Antibody variants against a bacterial YlxR domain-containing protein

The target is a bacterial YlxR domain-containing protein: MIKNLKIPVRTCIGCQCKKPKKEMIRIIRTPEGKIEIDKTGKKSGRGAYLCGNVECLDIALRKNNLNRSLKQDIPLQTLDELKKAFLKNIGENN

The starting antibody Fv, with each chain numbered sequentially: VH: QVQLVQSGAEVKKPGASVKVSCKASGYTFTNDAINWMRQAPGQGLEWMGWIFPAFGFTTYADKFQGRVTFTLDTSISTAYMELSRLRSDDTAVYYCARKNLQQNPLDYWGQGTLVTVSS VL: DVVMTQSPLSLPVTLGQPASISCRSSQSLQVLPGINNLHWYLQKPGQSPQLLIYLASNRFSGVPDRFSGSGSGTDFTLKISRVEAEDVGVYYCMQMLRYPFTFGQGTKLEIK

Computed backbone of the complex, before any changes:
Amino acid sequence: MIKNLKIPVRTCIGCQCKKPKKEMIRIIRTPEGKIEIDKTGKKSGRGAYLCGNVECLDIALRKNNLNRSLKQDIPLQTLDELKKAFLKNIGENN
Amino acid sequence: QVQLVQSGAEVKKPGASVKVSCKASGYTFTNDAINWMRQAPGQGLEWMGWIFPAFGFTTYADKFQGRVTFTLDTSISTAYMELSRLRSDDTAVYYCARKNLQQNPLDYWGQGTLVTVSS
Amino acid sequence: DVVMTQSPLSLPVTLGQPASISCRSSQSLQVLPGINNLHWYLQKPGQSPQLLIYLASNRFSGVPDRFSGSGSGTDFTLKISRVEAEDVGVYYCMQMLRYPFTFGQGTKLEIK
């Protein structure tokens, strides 16, 4: 319970909660235009943040918040691949 | 403080429907999801799905898809769960619970509603 | 579905003694390093479940410090340092990482 550390916070594009960014999963649009999970937090590109739970992903996709945050219309196939990658990421980070 | 108050016990025949209410108070109703669970007599807990009041989005467990419907009346901060085509194995205590999306999972639960399905 | 397996299913304990409950998941519950989507509930006789521990190790507000949670990945433990009479009930672990959200079978804690 470290309350006084200056930890960067971000707003989840699903639930709109503000959390330390280290507690969230970053999705980026690379300079080349690819949409991917940024596992390091250091990749170049426009980023959006989600809580690591399926509800926030669901809310963000239904509200089209990912397209808006990344300023790109994302094809349905790419969204499906991203959903699978997101779910794999939160289950394989052992 | 945060409180979820559910409607009273119900007795139903097979094939009927039941609608359970869950009235929320002590927080901003639209900020958190309402989840529905059930517990058959002497058994464990089973998740049925959730509704997010801000947008009316629902997600149902596959087992209940097609038989359960979640609805809202935001003017009275109330969520509803309707289960149709009732069977005897739907006899259970039904719970609503709030998911605080900021930090906590299901932090506050309603008192439960016993639904008995018998011929 | 993520299967949550608790042991023991029945746990008789002498007042004042420690108790330990294990929860194992069929898939990793790790969200990010150090963050695991595993929660513990107590259902006292005749009551609805109440939150004890969230995200594996955080005590919910008002929960006595004799309760602690630990573990990561697929293996988690709830400990009670000194069991009191009010601790009687059924303990459940729960994951809310993947649909459908699932509970363990429950561990019934009784005073012997």

Nothing here is measured in a lab: the structures are predicted, and each effect is judged by the model's score for the interface.

1. Q: Heavy Thr59 hydrogen-bonds to target Arg62, and light Leu32 rests against target Glu23 and Met24. What follows from heavy T59E with light L32N? A: Predicted affinity is far lower, and the starting design stays. The model cannot place this variant reliably, so there are no new contacts to interpret. Adding a charge and removing a hydrophobic side chain could each contribute.

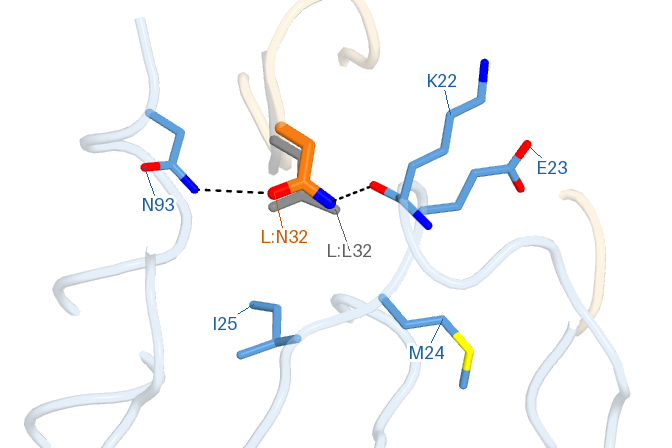
Light L32N near target Glu23, Met24 and Ile25, with the old side chain gray, the new one orange and target residues blue. In every panel, a dashed line is a polar contact in that particular model; a bond that most other predictions lack is treated as absent in the text.

2. Q: Light Ser28 hydrogen-bonds to target Asn94, while light Leu97 touches target Ile90. How do light S28K and L97F fare? A: Predicted binding is essentially unchanged, and neither change is kept. Light Lys28 finds no steady partner, and light Phe97 still meets target Ile90. The serine's hydrogen bond appears dispensable.

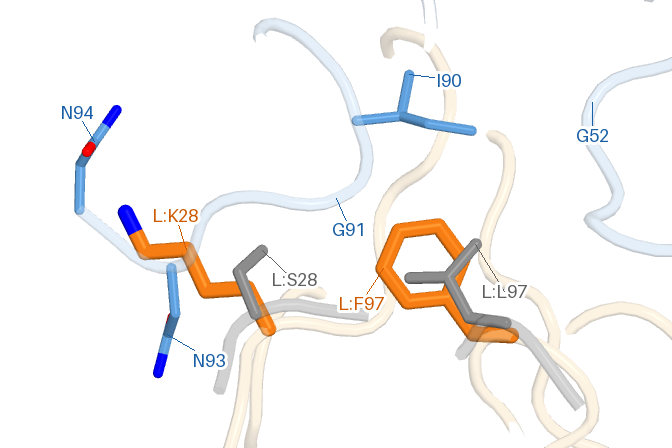
Light S28K and L97F, with target Ile90, Gly91 and Asn94.

3. Q: Light Val31 lies against target Gly52, and light Leu32 against target Glu23 and Met24. What if both grow, through light V31L and L32Y? A: The pair is expected to hurt and is dropped. Light Leu31 keeps its contact, while light Tyr32 keeps both partners and adds hydrogen bonds to the backbone of target Glu23 and Gly52. Elsewhere, however, heavy Gln102 loses its bond to the backbone of target Lys18. The extra bulk may shift the fit, so that local gains carry a distant cost.

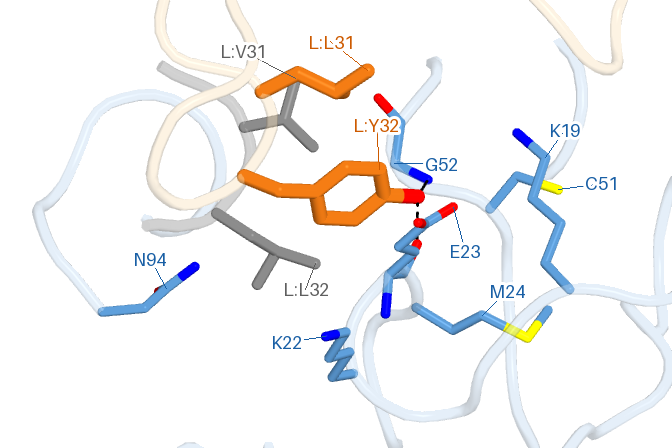
Light V31L and L32Y beside target Glu23, Met24 and Gly52.

4. Q: Heavy Phe57 lies across Ile59, Arg62 and Lys63 on a target helix. What does heavy F57D do? A: Predicted binding is reduced, so phenylalanine stays. Heavy Asp57 only grazes target Ile59 and Arg62, forming no salt bridge despite the basic residues nearby. In this setting, the ring's packing is probably lost with nothing to compensate.

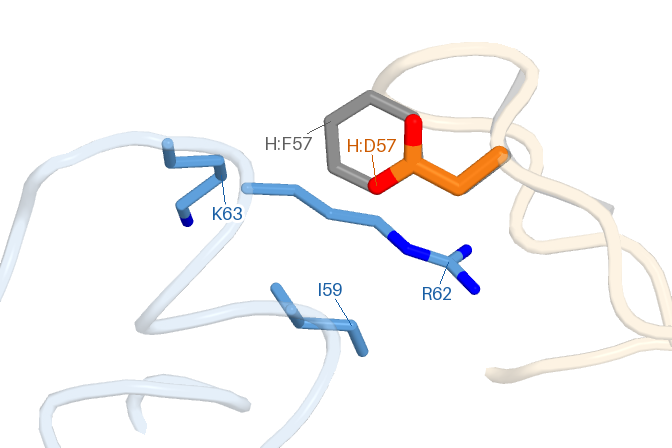
Heavy F57D facing target Ile59, Arg62 and Lys63.

5. Q: Heavy Thr59 hydrogen-bonds to target Arg62, and light Arg98 to the backbone of target Leu87. Where do heavy T59Y and light R98L lead? A: The variant is about level by the score and is not adopted. Heavy Tyr59 brushes target Asp58 and Arg62, while light Leu98 settles against target Ile90. Neither hydrogen bond seems essential, although the new hydrophobic contact may offset a loss.

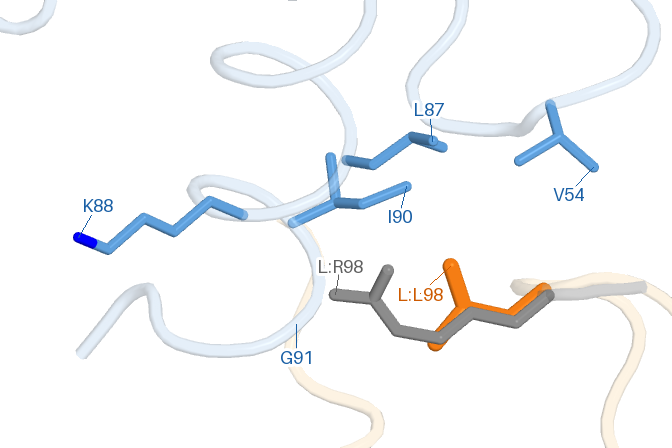
Light R98L near target Leu87 and Ile90.

6. Q: Light Leu32 covers target Glu23 and Met24, and light Arg98 bonds to the backbone of target Leu87. What about light L32Q with R98Y? A: Predicted affinity is lower, and both changes are discarded. Light Gln32 hydrogen-bonds to target Asn93 and the Met24 backbone, and light Tyr98 leans on target Leu87. Polar bonds may be a poor substitute for the leucine's fit, but this step cannot separate the two changes.

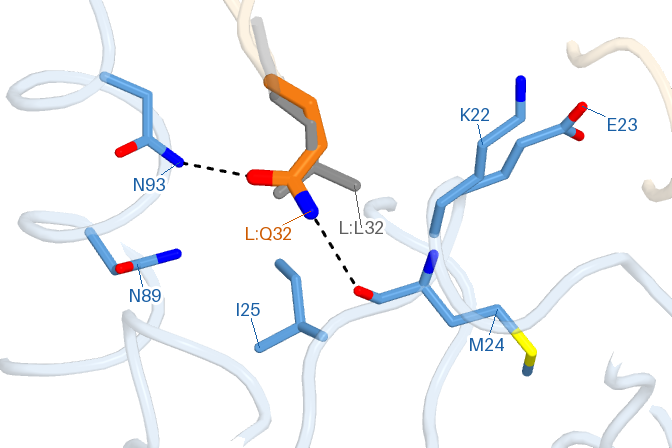
Light L32Q among target Glu23, Met24 and Asn93.

7. Q: Light Gln30 touches target Asn94, and light Ile35 touches target Glu23. What is the effect of light Q30M and I35L? A: Predicted binding is about the same, so the start remains the best design so far. Light Met30 reaches target Asn93 as well as Asn94, light Leu35 stays on target Glu23, and light Leu32 picks up target Ile25. These added contacts apparently count for little.

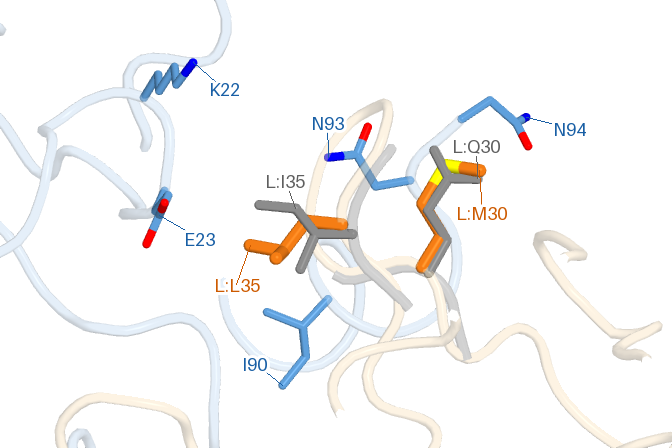
Light Q30M and I35L, with target Glu23, Asn93 and Asn94.

8. Q: Heavy Gln102 touches target Cys17, bonds to the backbone of target Lys18, and uses its own backbone to bond to target Lys19. Light Leu97 meets target Ile90. How do heavy Q102W and light L97V compare? A: Predicted affinity hardly moves, and the pair is set aside. Heavy Trp102 lies along all three target residues and keeps the bond to Lys19. Light Val97 still meets target Ile90, now joined by light Val31, and light Leu32 gains target Ile25. Broader packing plausibly makes up for the lost hydrogen bond.

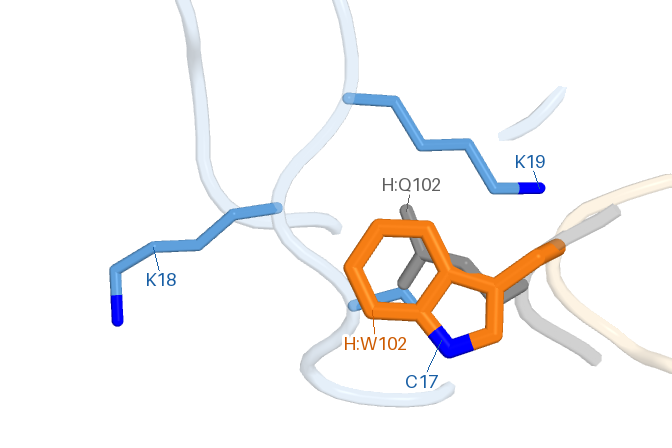
Heavy Q102W alongside target Cys17, Lys18 and Lys19.

9. Q: Heavy Phe57 spans target Ile59, Arg62 and Lys63, while light Gln30 contacts target Asn94. What comes of heavy F57V with light Q30R? A: The variant is superior by the score and becomes the best design so far. Heavy Val57 touches only target Arg62, but heavy Trp50 now reaches target Ile59. Light Arg30 keeps its contact and adds a backbone-to-backbone hydrogen bond with target Gly91. That bond and the tryptophan's contact may outweigh the missing ring, though neither change is tested alone.

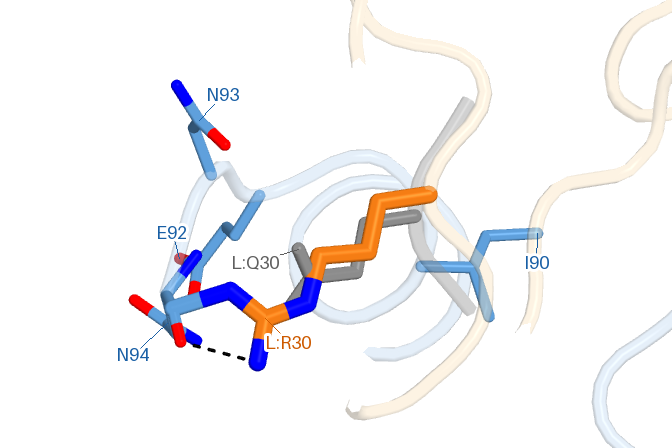
Light Q30R near target Ile90, Glu92, Asn93 and Asn94.

10. Q: Light Arg98 now hydrogen-bonds to the backbone of both target Leu87 and Ile90. What happens with light R98P? A: The change is expected to hurt, so arginine stays. Light Pro98 makes no lasting contact with the target. Since leucine is tolerated in step 5, the likely trouble is losing contact altogether, or proline's constraint on the CDR-L3 backbone.

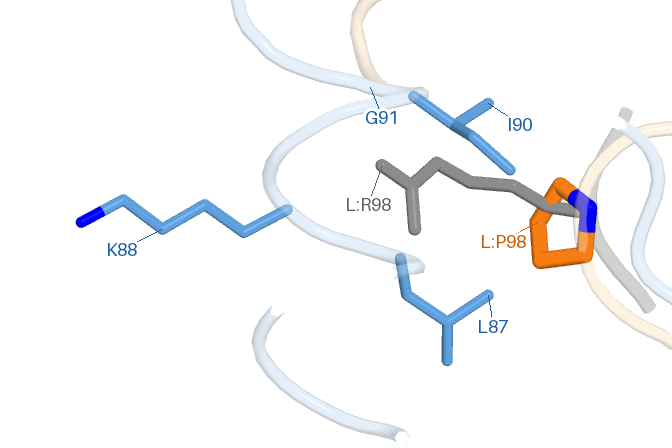
Light R98P beside target Leu87, Lys88 and Ile90.

11. Q: Heavy Gln102 engages target Cys17, Lys18 and Lys19, and light Arg30 engages target Gly91 and Asn94. How does the design respond to heavy Q102G and light R30Q? A: Predicted binding is sharply reduced, and neither change is kept. Heavy Gly102 bonds through its backbone to target Asn53 instead, and light Gln30 retains only target Asn94. Hydrogen bonds from heavy Leu101 to target Lys19 and from heavy Asn104 to target Asn53 also vanish. Flexible glycine probably loosens CDR-H3 from the target strand, while the light-chain reversal may add to the cost.

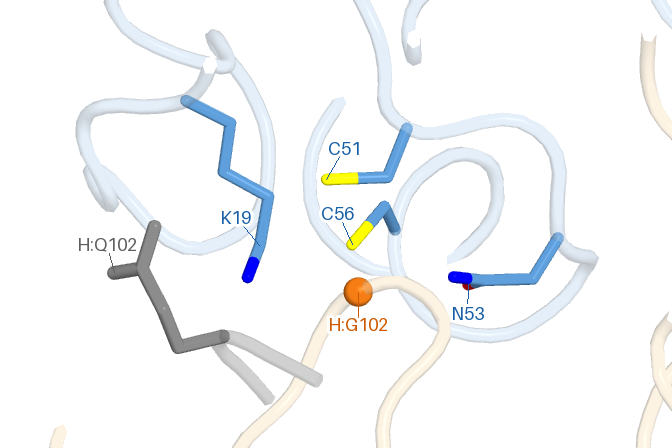
Heavy Q102G near target Lys19 and Asn53, with the old binder laid onto the new pose.

12. Q: Heavy Leu101 touches target Cys15, and its backbone bonds to target Lys19. What does heavy L101F bring? A: Predicted affinity is higher, and the change is carried forward. Heavy Phe101 keeps both interactions and also reaches Glu55, Cys56 and Ile59 on the target helix. Heavy Lys99 gives up its packing against target Glu55. The larger ring seems to fill space between loop and helix that leucine leaves open, and here the credit belongs to a single change.

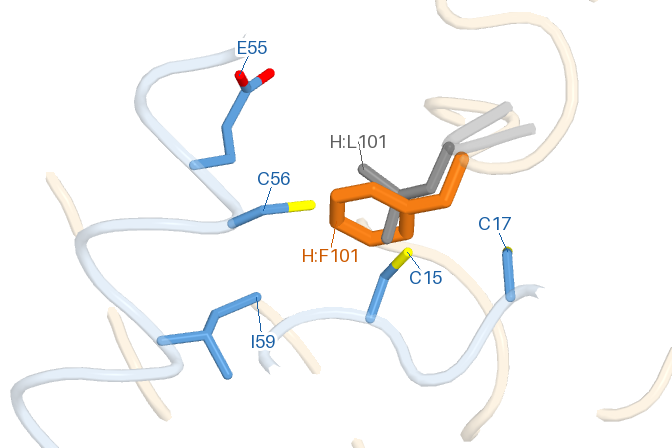
Heavy L101F among target Cys15, Glu55, Cys56 and Ile59.

13. Q: Heavy Ala54 has no steady target partner, and light Leu97 sits against target Ile90. What do heavy A54R and light L97V do together? A: Predicted binding is improved, and both join the best design so far. Heavy Arg54 only skims target Gln16, and light Val97 stays on target Ile90. Light Ser28, Val31 and Tyr99 gain packing against target Gly91, Ile90 and Asp58, respectively. The smaller valine may let the light chain settle closer, but it also belongs to the neutral pair in step 8, so the source of the gain is uncertain.

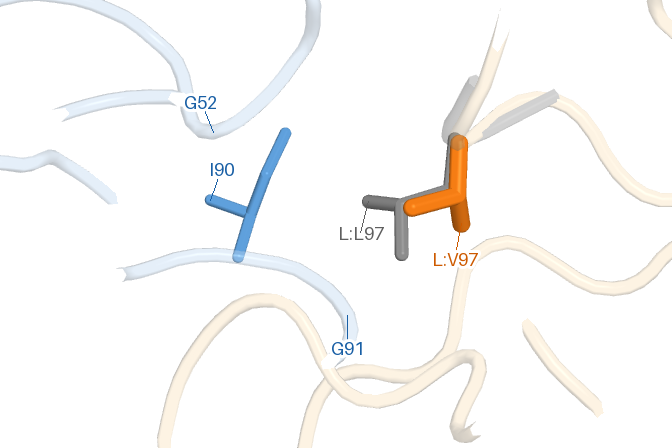
Light L97V with target Gly52, Ile90 and Gly91.

14. Q: Heavy Val57 now rests against target Arg62 and Lys63. How does heavy V57D fare? A: Predicted binding is effectively unchanged, and valine stays. Heavy Asp57 forms a salt bridge with target Arg62, while light Tyr99 loses its packing against target Asp58. The gain and losses may cancel. Unlike in step 4, aspartate replaces a small side chain and finds a charged partner, which could explain the different outcome.

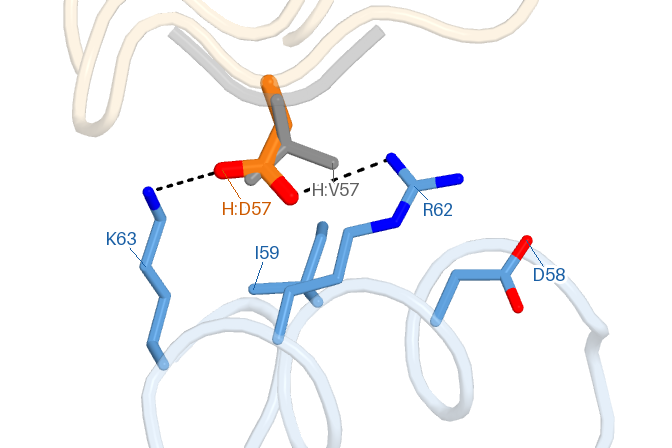
Heavy V57D facing target Asp58, Arg62 and Lys63.

15. Q: Heavy Thr59 hydrogen-bonds to target Arg62, while light Tyr99 touches target Val54 and Asp58 and hydrogen-bonds to the latter. What results from heavy T59E with light Y99F? A: The variant is inferior by the score and is dropped. Heavy Glu59 puts a negative charge near target Asp58, and light Phe99 touches target Val54 and Glu55 but lacks the hydroxyl for the old bond. Light Asn37 gains a bond to target Asn53, while heavy Gln102 loses its backbone bond to target Lys19. Repulsion and lost hydrogen bonds are both plausible causes.

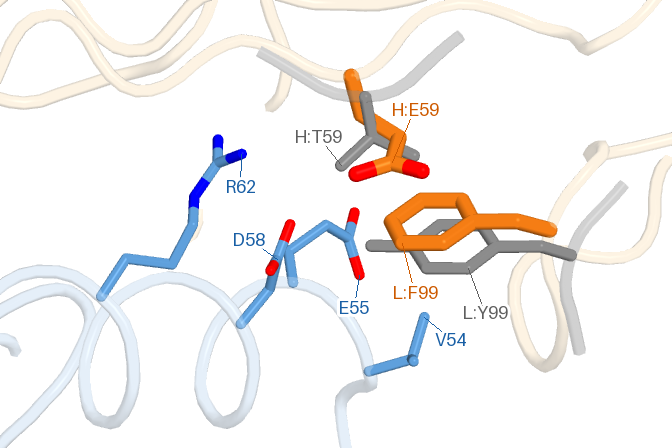
Heavy T59E and light Y99F near target Val54, Glu55, Asp58 and Arg62.

The best design overall comes from step 13 and carries heavy A54R, F57V and L101F with light Q30R and L97V. Its predicted affinity is far higher than the start's, and its interface is modelled with confidence.

Its sequence: VH: QVQLVQSGAEVKKPGASVKVSCKASGYTFTNDAINWMRQAPGQGLEWMGWIFPRFGVTTYADKFQGRVTFTLDTSISTAYMELSRLRSDDTAVYYCARKNFQQNPLDYWGQGTLVTVSS VL: DVVMTQSPLSLPVTLGQPASISCRSSQSLRVLPGINNLHWYLQKPGQSPQLLIYLASNRFSGVPDRFSGSGSGTDFTLKISRVEAEDVGVYYCMQMVRYPFTFGQGTKLEIK

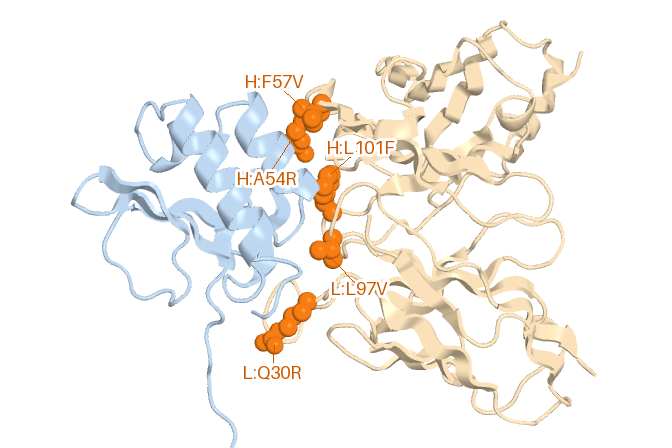
The whole final complex, with the target pale blue, the binder pale orange and side chains that differ from the start as orange spheres.

What does this target want from a binder? The predictions favor aromatic side chains against the target helix running from Val54 to Lys63. Heavy Trp50, Phe52, Phe55 and Phe101 gather around target Ile59, and heavy Phe101, which also reaches target Cys15, has the clearest individual support. Polar partners complete this patch: heavy Lys99 pairs with target Glu55, light Tyr99 with target Asp58, and heavy Thr59 with target Arg62. In the final setting, heavy position 57 accepts valine or aspartate.

Along target Cys17 to Lys19, the predictions favor backbone hydrogen bonds from CDR-H3 and a substantial side chain at heavy position 102, either glutamine or tryptophan. On the light chain, they favor aliphatic Leu32 against target Glu23 to Ile25, compact Val31 and Val97 around target Ile90, and Arg30 and Arg98 bonding to the nearby target backbone.

They disfavor proline at light position 98 and, in the starting design, aspartate at heavy position 57. With less certainty, because these changes come in pairs, they also disfavor glycine at heavy position 102, glutamate at heavy position 59, polar or bulky replacements for light Leu32, and removal of the hydroxyl from light Tyr99.